Student: How does an antibody grip a site whose helices and loops mix greasy side chains with polar and charged ones? The target is TrbM from Acinetobacter.

Its sequence is: MNKIFLTCLVVVCSSISNAKVETVKLEDCKDNADLLGYVTSIQGICGLHVDQQSKLMQYINQTNRKCIATYGEKSMANATKMGIFSVKAEMDDVGRNSTCARALQDYSEFFDFKR

The starting antibody Fv is: VH: DVQLQESGPSLVKPSQTLSLTCSVTGDSVSNQYWSWIRKFPGNRLEYMGYVYTDTIIYYNPSLKSRISITRDTSKNQYYLDLNSVTTEDTATYYCANVDLDYWGQGTLVTVSA VL: DIVLTQSPATLSVTPGNSVSLSCRASQSIVLFLHWYQQKSHESPRLLIKFNFLLESGIPSRFSGSGSGTDFTLSINSVETEDFGMYFCQQTFLEPLTFGGGTKLEIK

Tutor: It has to cover the greasy parts while finding partners for any polar groups it buries. All structures and binding effects here are computed predictions, not measurements. HC and LC mark the antibody's heavy and light chains, each numbered sequentially.

Student: The first round changes LC Phe32 to Leu. The ring rests against target Leu36 and Thr40.

Tutor: Predicted affinity falls. Leucine keeps Thr40 but loses Leu36, probably because it has less reach.

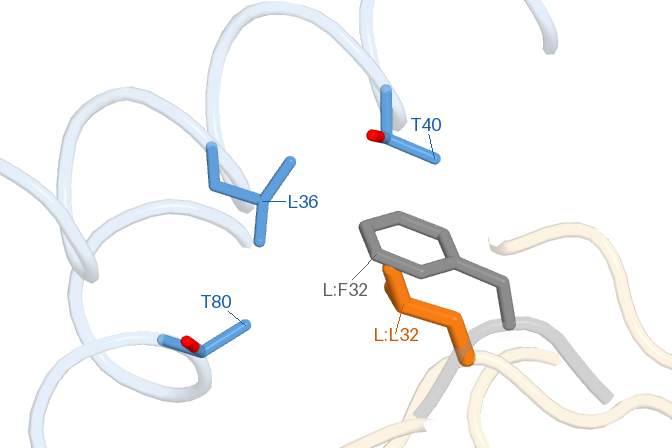
LC Phe32 to Leu is shown with the old side chain gray, the new one orange, and target Leu36, Thr40 and Thr80 blue. Dashes in these pictures mark polar contacts in a single prediction; some don't hold up in repeat predictions, and the text doesn't count them.

Student: What about LC Ser28 to Arg? The serine grazes target Glu73.

Tutor: Predicted affinity falls sharply, and no reliable pose emerges. Opposite charges look attractive, but arginine may be too bulky here.

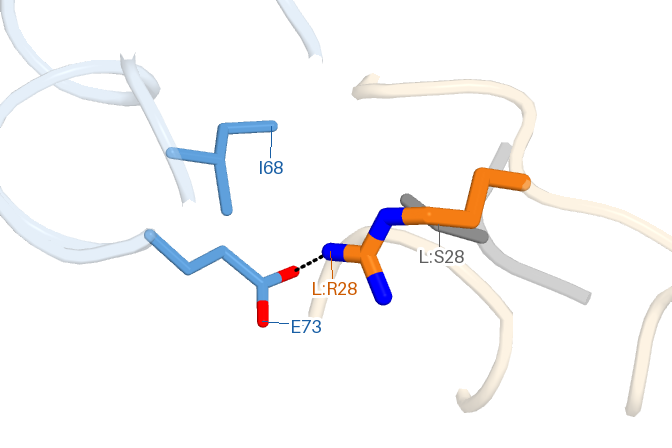
LC Ser28 to Arg is drawn with target Ile68 and Glu73.

Student: And LC Phe92 to Thr, where the ring lies against target Asn61?

Tutor: That mutation makes predicted affinity fall. The pose is uncertain, which leaves the cause open.

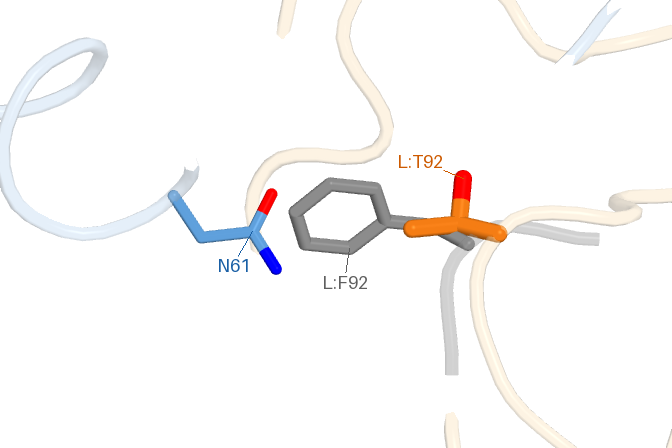
LC Phe92 to Thr appears with target Asn61.

Student: LC Phe52 sits against target Lys81 and Ile84. What does LC Phe52 to Leu do?

Tutor: It brings a steep fall in predicted affinity, with no dependable pose. A flat ring may cover isoleucine and the lysine's carbon chain better than leucine can.

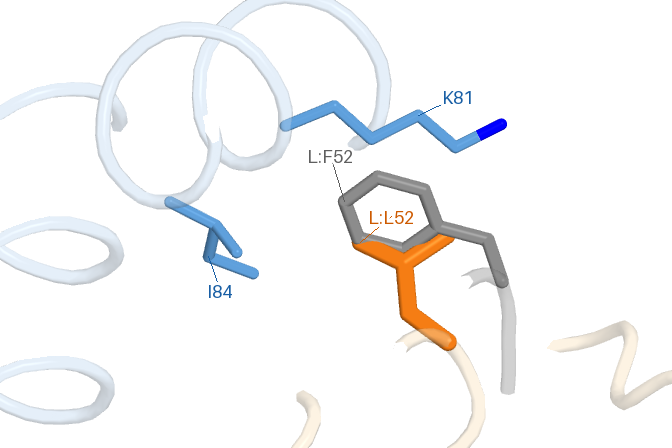
LC Phe52 to Leu is shown with target Lys81 and Ile84.

Student: Next come HC Gln32 to Arg and HC Ile57 to Thr. The glutamine brushes target Gly47 and Arg96; the isoleucine has no lasting contact.

Tutor: Predicted affinity rises, and both enter the working design. HC Thr57 also lacks steady contact, while HC Arg32 sits near the like-charged target Arg96. Those contacts explain no gain, and neither mutation can take sole credit.

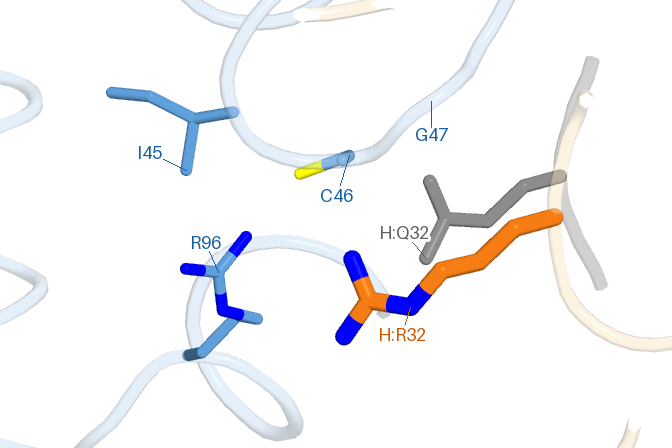
HC Gln32 to Arg is drawn with target Cys46, Gly47 and Arg96.

Student: Now HC Tyr50 to Arg with LC Phe52 to Ile? The tyrosine skims target His49, and the phenylalanine still covers target Lys81 and Ile84.

Tutor: Predicted affinity falls far, and the pose is unresolved. Losing the LC ring fits the leucine result, though the arginine could also hurt.

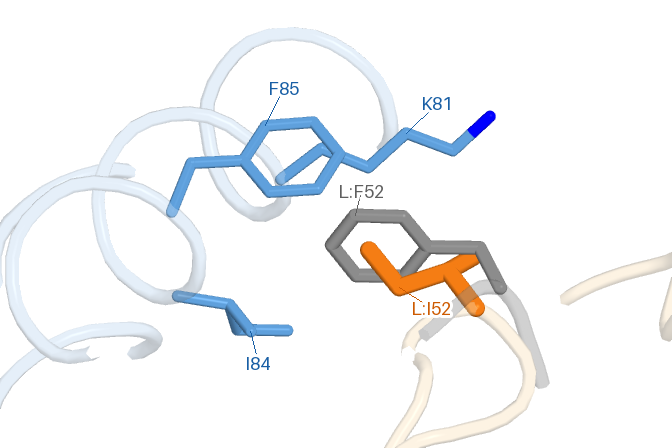
LC Phe52 to Ile appears with target Lys81, Ile84 and Phe85.

Student: Suppose we pair HC Arg32 to Asn with LC Phe92 to His. The old residues lie by target Arg96 and Asn61, respectively.

Tutor: There is a large fall in predicted affinity. Without a trustworthy pose, the two effects cannot be separated.

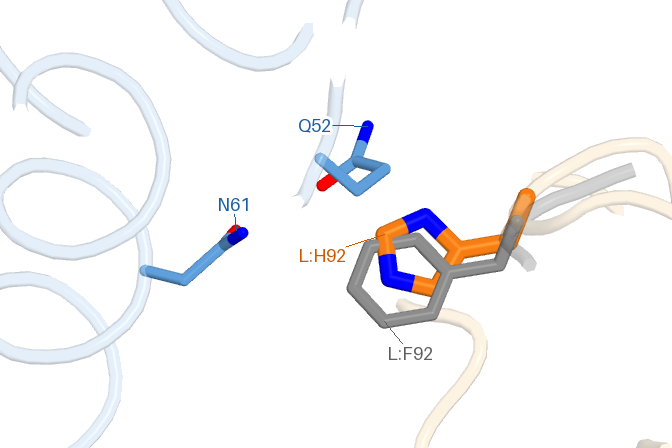
LC Phe92 to His is shown with target Gln52 and Asn61.

Student: How about LC Leu31 to Tyr and LC Thr91 to Ile? The leucine nestles among target Ala77, Thr80, Lys81 and Ile84; the threonine just reaches target Thr40 and Gln43.

Tutor: Predicted affinity falls heavily, with no settled pose. Tyrosine might crowd the helix, but the isoleucine may share the blame.

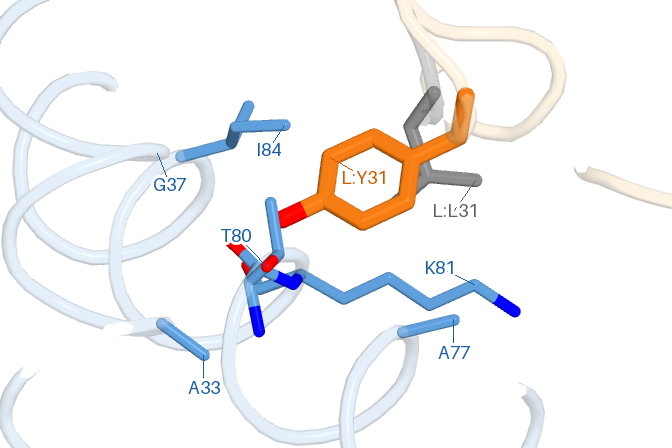
LC Leu31 to Tyr is overlaid on the earlier pose, with target Ala77, Thr80, Lys81 and Ile84.

Student: HC Val98 makes no regular target contact. What happens with HC Val98 to Ser?

Tutor: Predicted affinity rises, so the working design takes it. Serine hydrogen-bonds to the backbone of target Gly44. The pose shifts: HC Tyr33 gains a backbone-to-backbone hydrogen bond with target Gly47, and HC Tyr52 meets target Leu48 and His49, although LC Glu94 loses a salt bridge to target Arg115. A small hydroxyl likely suits backbone that glycine leaves accessible.

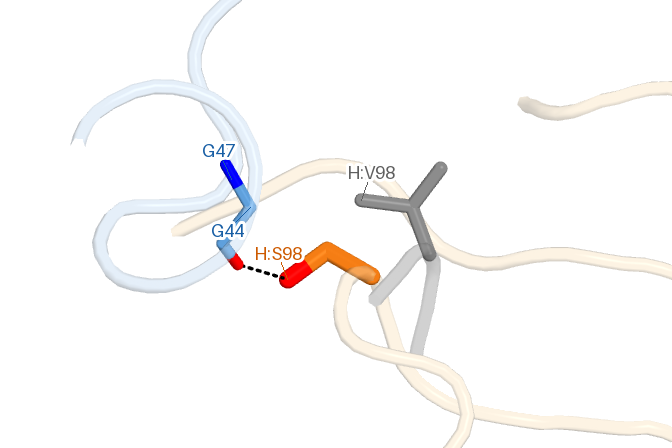
HC Val98 to Ser is drawn with target Gly44 and Gly47.

Student: Take HC Tyr52 to Trp with LC Phe50 to Val. The tyrosine covers target Leu48 and His49, the phenylalanine target Ser41 and Ile84.

Tutor: Predicted affinity falls markedly. Tryptophan keeps only Leu48 and valine only Ile84. Despite new contacts elsewhere, HC Tyr33 and HC Tyr50 lose their hydrogen bonds to target Gly47 and His49. Either size change could be unseating that loop.

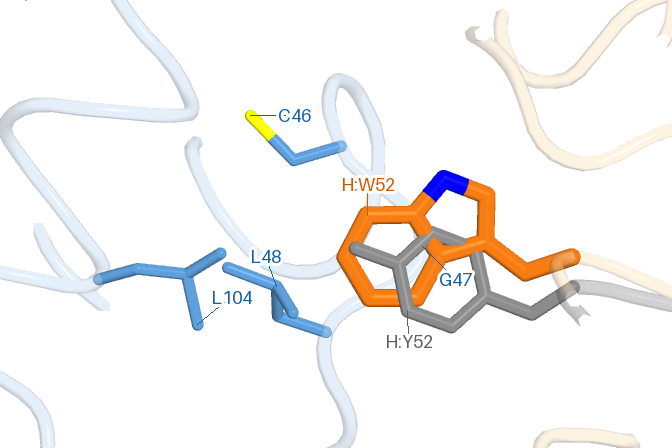
HC Tyr52 to Trp is shown with target Gly47 and Leu48, the old binder overlaid on the new pose.

Student: And LC Phe92 to Asn? The ring now only brushes target Gln52 and Asn61.

Tutor: Predicted affinity rises, and asparagine joins the working design, though it makes no consistent contact. Perhaps the ring has become dispensable since the pose shifted. Threonine fared worse in an earlier background, so polarity alone is no explanation.

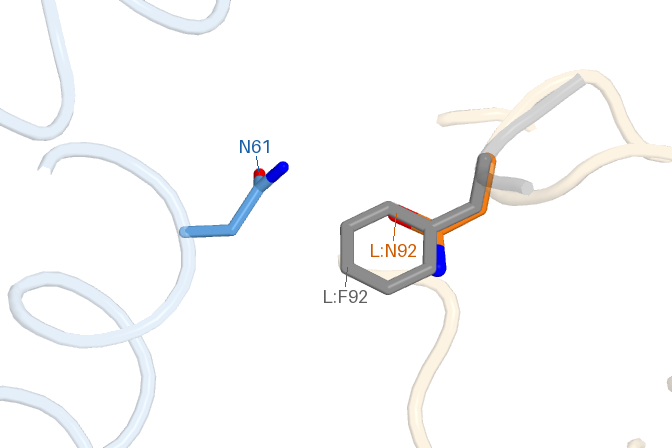
LC Phe92 to Asn appears with target Asn61.

Student: What of HC Arg32 to Gly? The arginine leans on target Gly47, still near target Arg96.

Tutor: A fall in predicted affinity follows. Glycine only grazes target Gly47 and Lys114. Other contacts form, but HC Tyr33 loses its bond to Gly47, and both it and HC Tyr52 leave target Leu48. Arginine's support of this loop may outweigh its charge repulsion.

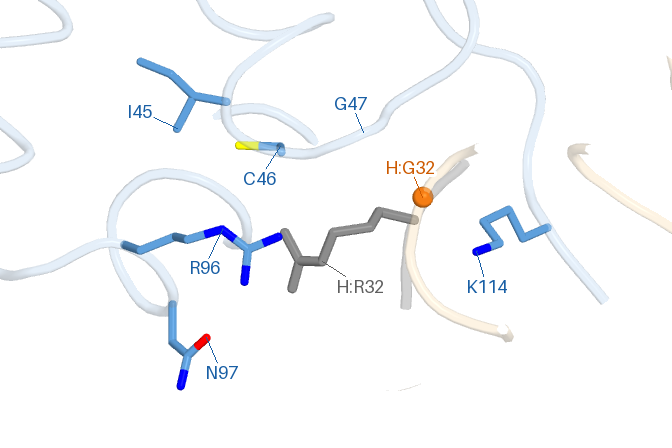
HC Arg32 to Gly is drawn with target Gly47, Arg96 and Lys114.

Student: Consider HC Thr57 to Ile with HC Ser98 to Glu. The threonine has no stable contact; the serine now hydrogen-bonds to the backbone of target Gly44 and Gly47.

Tutor: Predicted affinity falls a long way. Isoleucine stays clear of the target, and glutamate merely skims target Gln43 and Gly44. The backbone bonds from HC Tyr33 and HC Asp99 vanish too. Glutamate is the likelier cause, being larger and unable to donate serine's hydrogen bond, but it is not isolated.

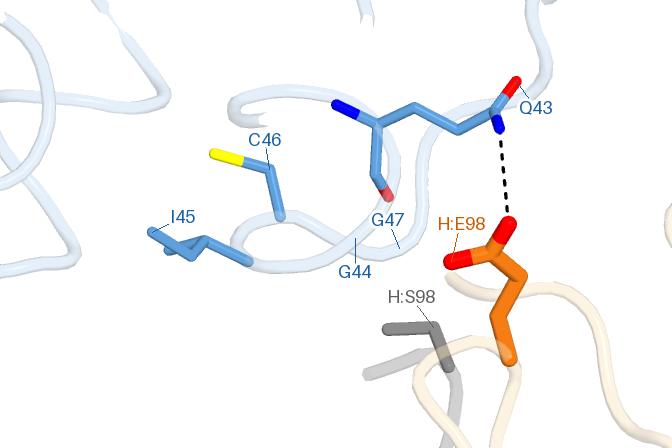
HC Ser98 to Glu is shown with target Gln43, Gly44 and Gly47.

Student: How does LC Phe52 to Ser fare, with the ring still on target Lys81 and Ile84?

Tutor: The fall in predicted affinity is large. Serine loses Ile84 and scarcely reaches Lys81, while LC Leu31 leaves target Thr80. Together with the leucine and isoleucine results, this suggests a need for a broad ring.

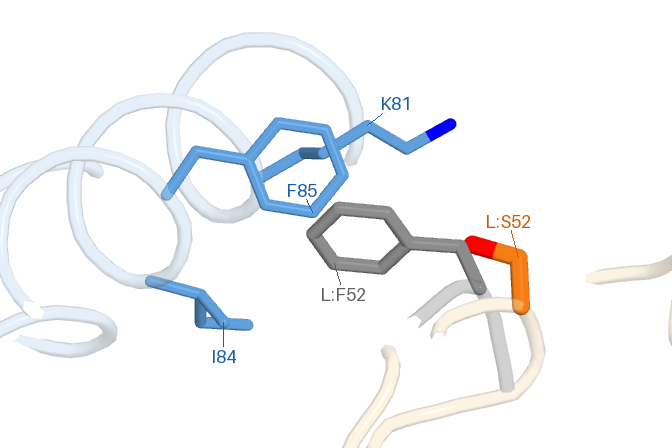
LC Phe52 to Ser appears with target Lys81, Ile84 and Phe85.

Student: Then HC Asn31 to Arg and LC Val30 to Leu? The asparagine lightly meets target Cys46, and the valine rests on target Thr80.

Tutor: Predicted affinity rises, and the working design keeps both. Leucine reaches target Ile68, Met76 and Ala77 as well as Thr80, which LC Leu31 gives up. Arginine only brushes target Cys46 and Asn97, but HC Asp27 gains a salt bridge to target Arg96. Filling the greasy patch plausibly helps, though the credit cannot be divided.

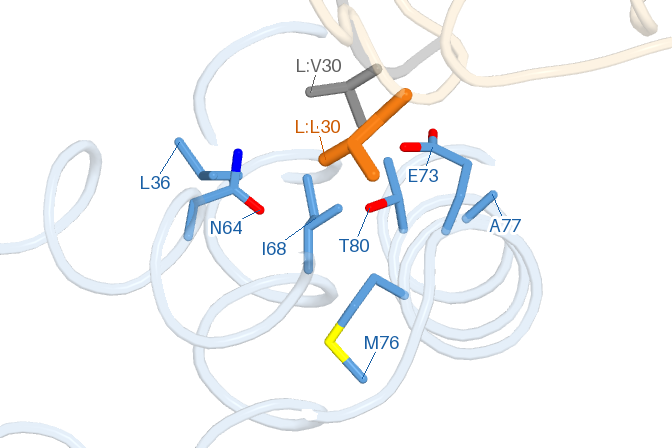
LC Val30 to Leu is drawn with target Ile68, Met76, Ala77 and Thr80.

Student: What about HC Asp27 to Tyr with HC Tyr33 to Asp? The aspartate holds that salt bridge; the tyrosine lies along target Gln43, Gly47 and Leu48 and bonds to Gly47's backbone.

Tutor: Predicted affinity falls steeply. The new tyrosine finds no steady partner, the new aspartate hardly reaches Gly47 and Leu48, and HC Asp99 loses its backbone bond to target Gly44. Losing either the charge pair or the ring could account for it.

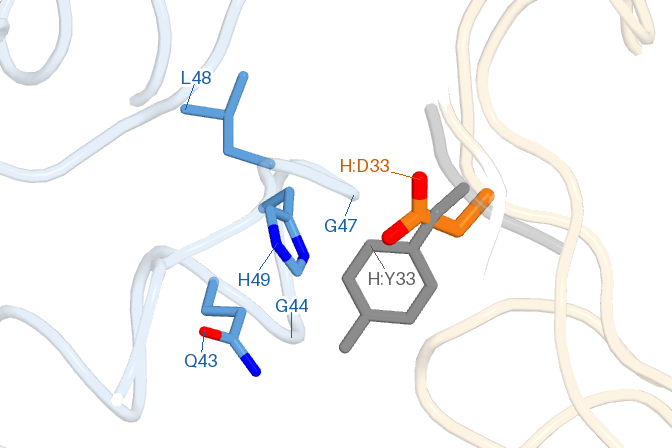
HC Tyr33 to Asp is shown with target Gln43, Gly47 and Leu48.

Student: Which design is best overall?

Tutor: The one carrying HC Arg31, Arg32, Thr57 and Ser98 with LC Leu30 and Asn92. Its predicted affinity is far above the start's, and its interface is modeled with confidence.

Its sequence is: VH: DVQLQESGPSLVKPSQTLSLTCSVTGDSVSRRYWSWIRKFPGNRLEYMGYVYTDTITYYNPSLKSRISITRDTSKNQYYLDLNSVTTEDTATYYCANSDLDYWGQGTLVTVSA VL: DIVLTQSPATLSVTPGNSVSLSCRASQSILLFLHWYQQKSHESPRLLIKFNFLLESGIPSRFSGSGSGTDFTLSINSVETEDFGMYFCQQTNLEPLTFGGGTKLEIK

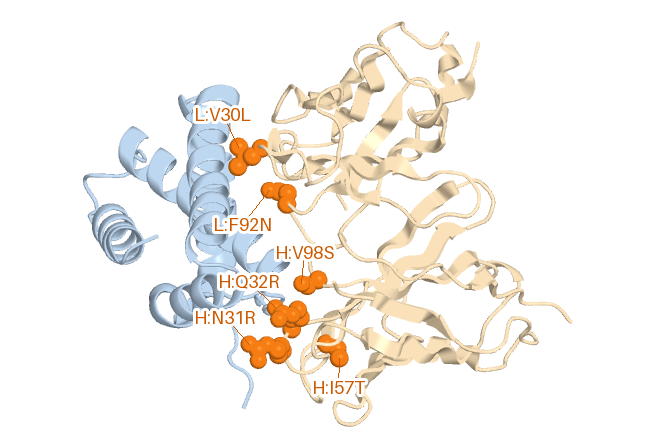
The final complex shows the target in pale blue, the binder in pale orange, and side chains changed from the start as orange spheres.

Student: So what does this target want?

Tutor: On the helices, the predictions favor well-fitted hydrophobic side chains: LC Phe52 over target Lys81 and Ile84, LC Phe32 against target Leu36 and Thr40, and probably LC Leu30 by target Ile68 and Met76. Around target Gly44 to His49, they favor a small hydrogen-bond donor at HC position 98, with HC Arg32 and the HC tyrosines at 33, 50 and 52 supporting the loop. HC Asp27 pairs with target Arg96, though support for it, the tyrosines, LC Leu31 and LC Phe50 comes from contacts and paired mutations. The predictions argue against shrinking the LC rings at 32 and 52, stripping the side chain from HC position 32, or placing a bulky charge at LC position 28 or, probably, HC position 98.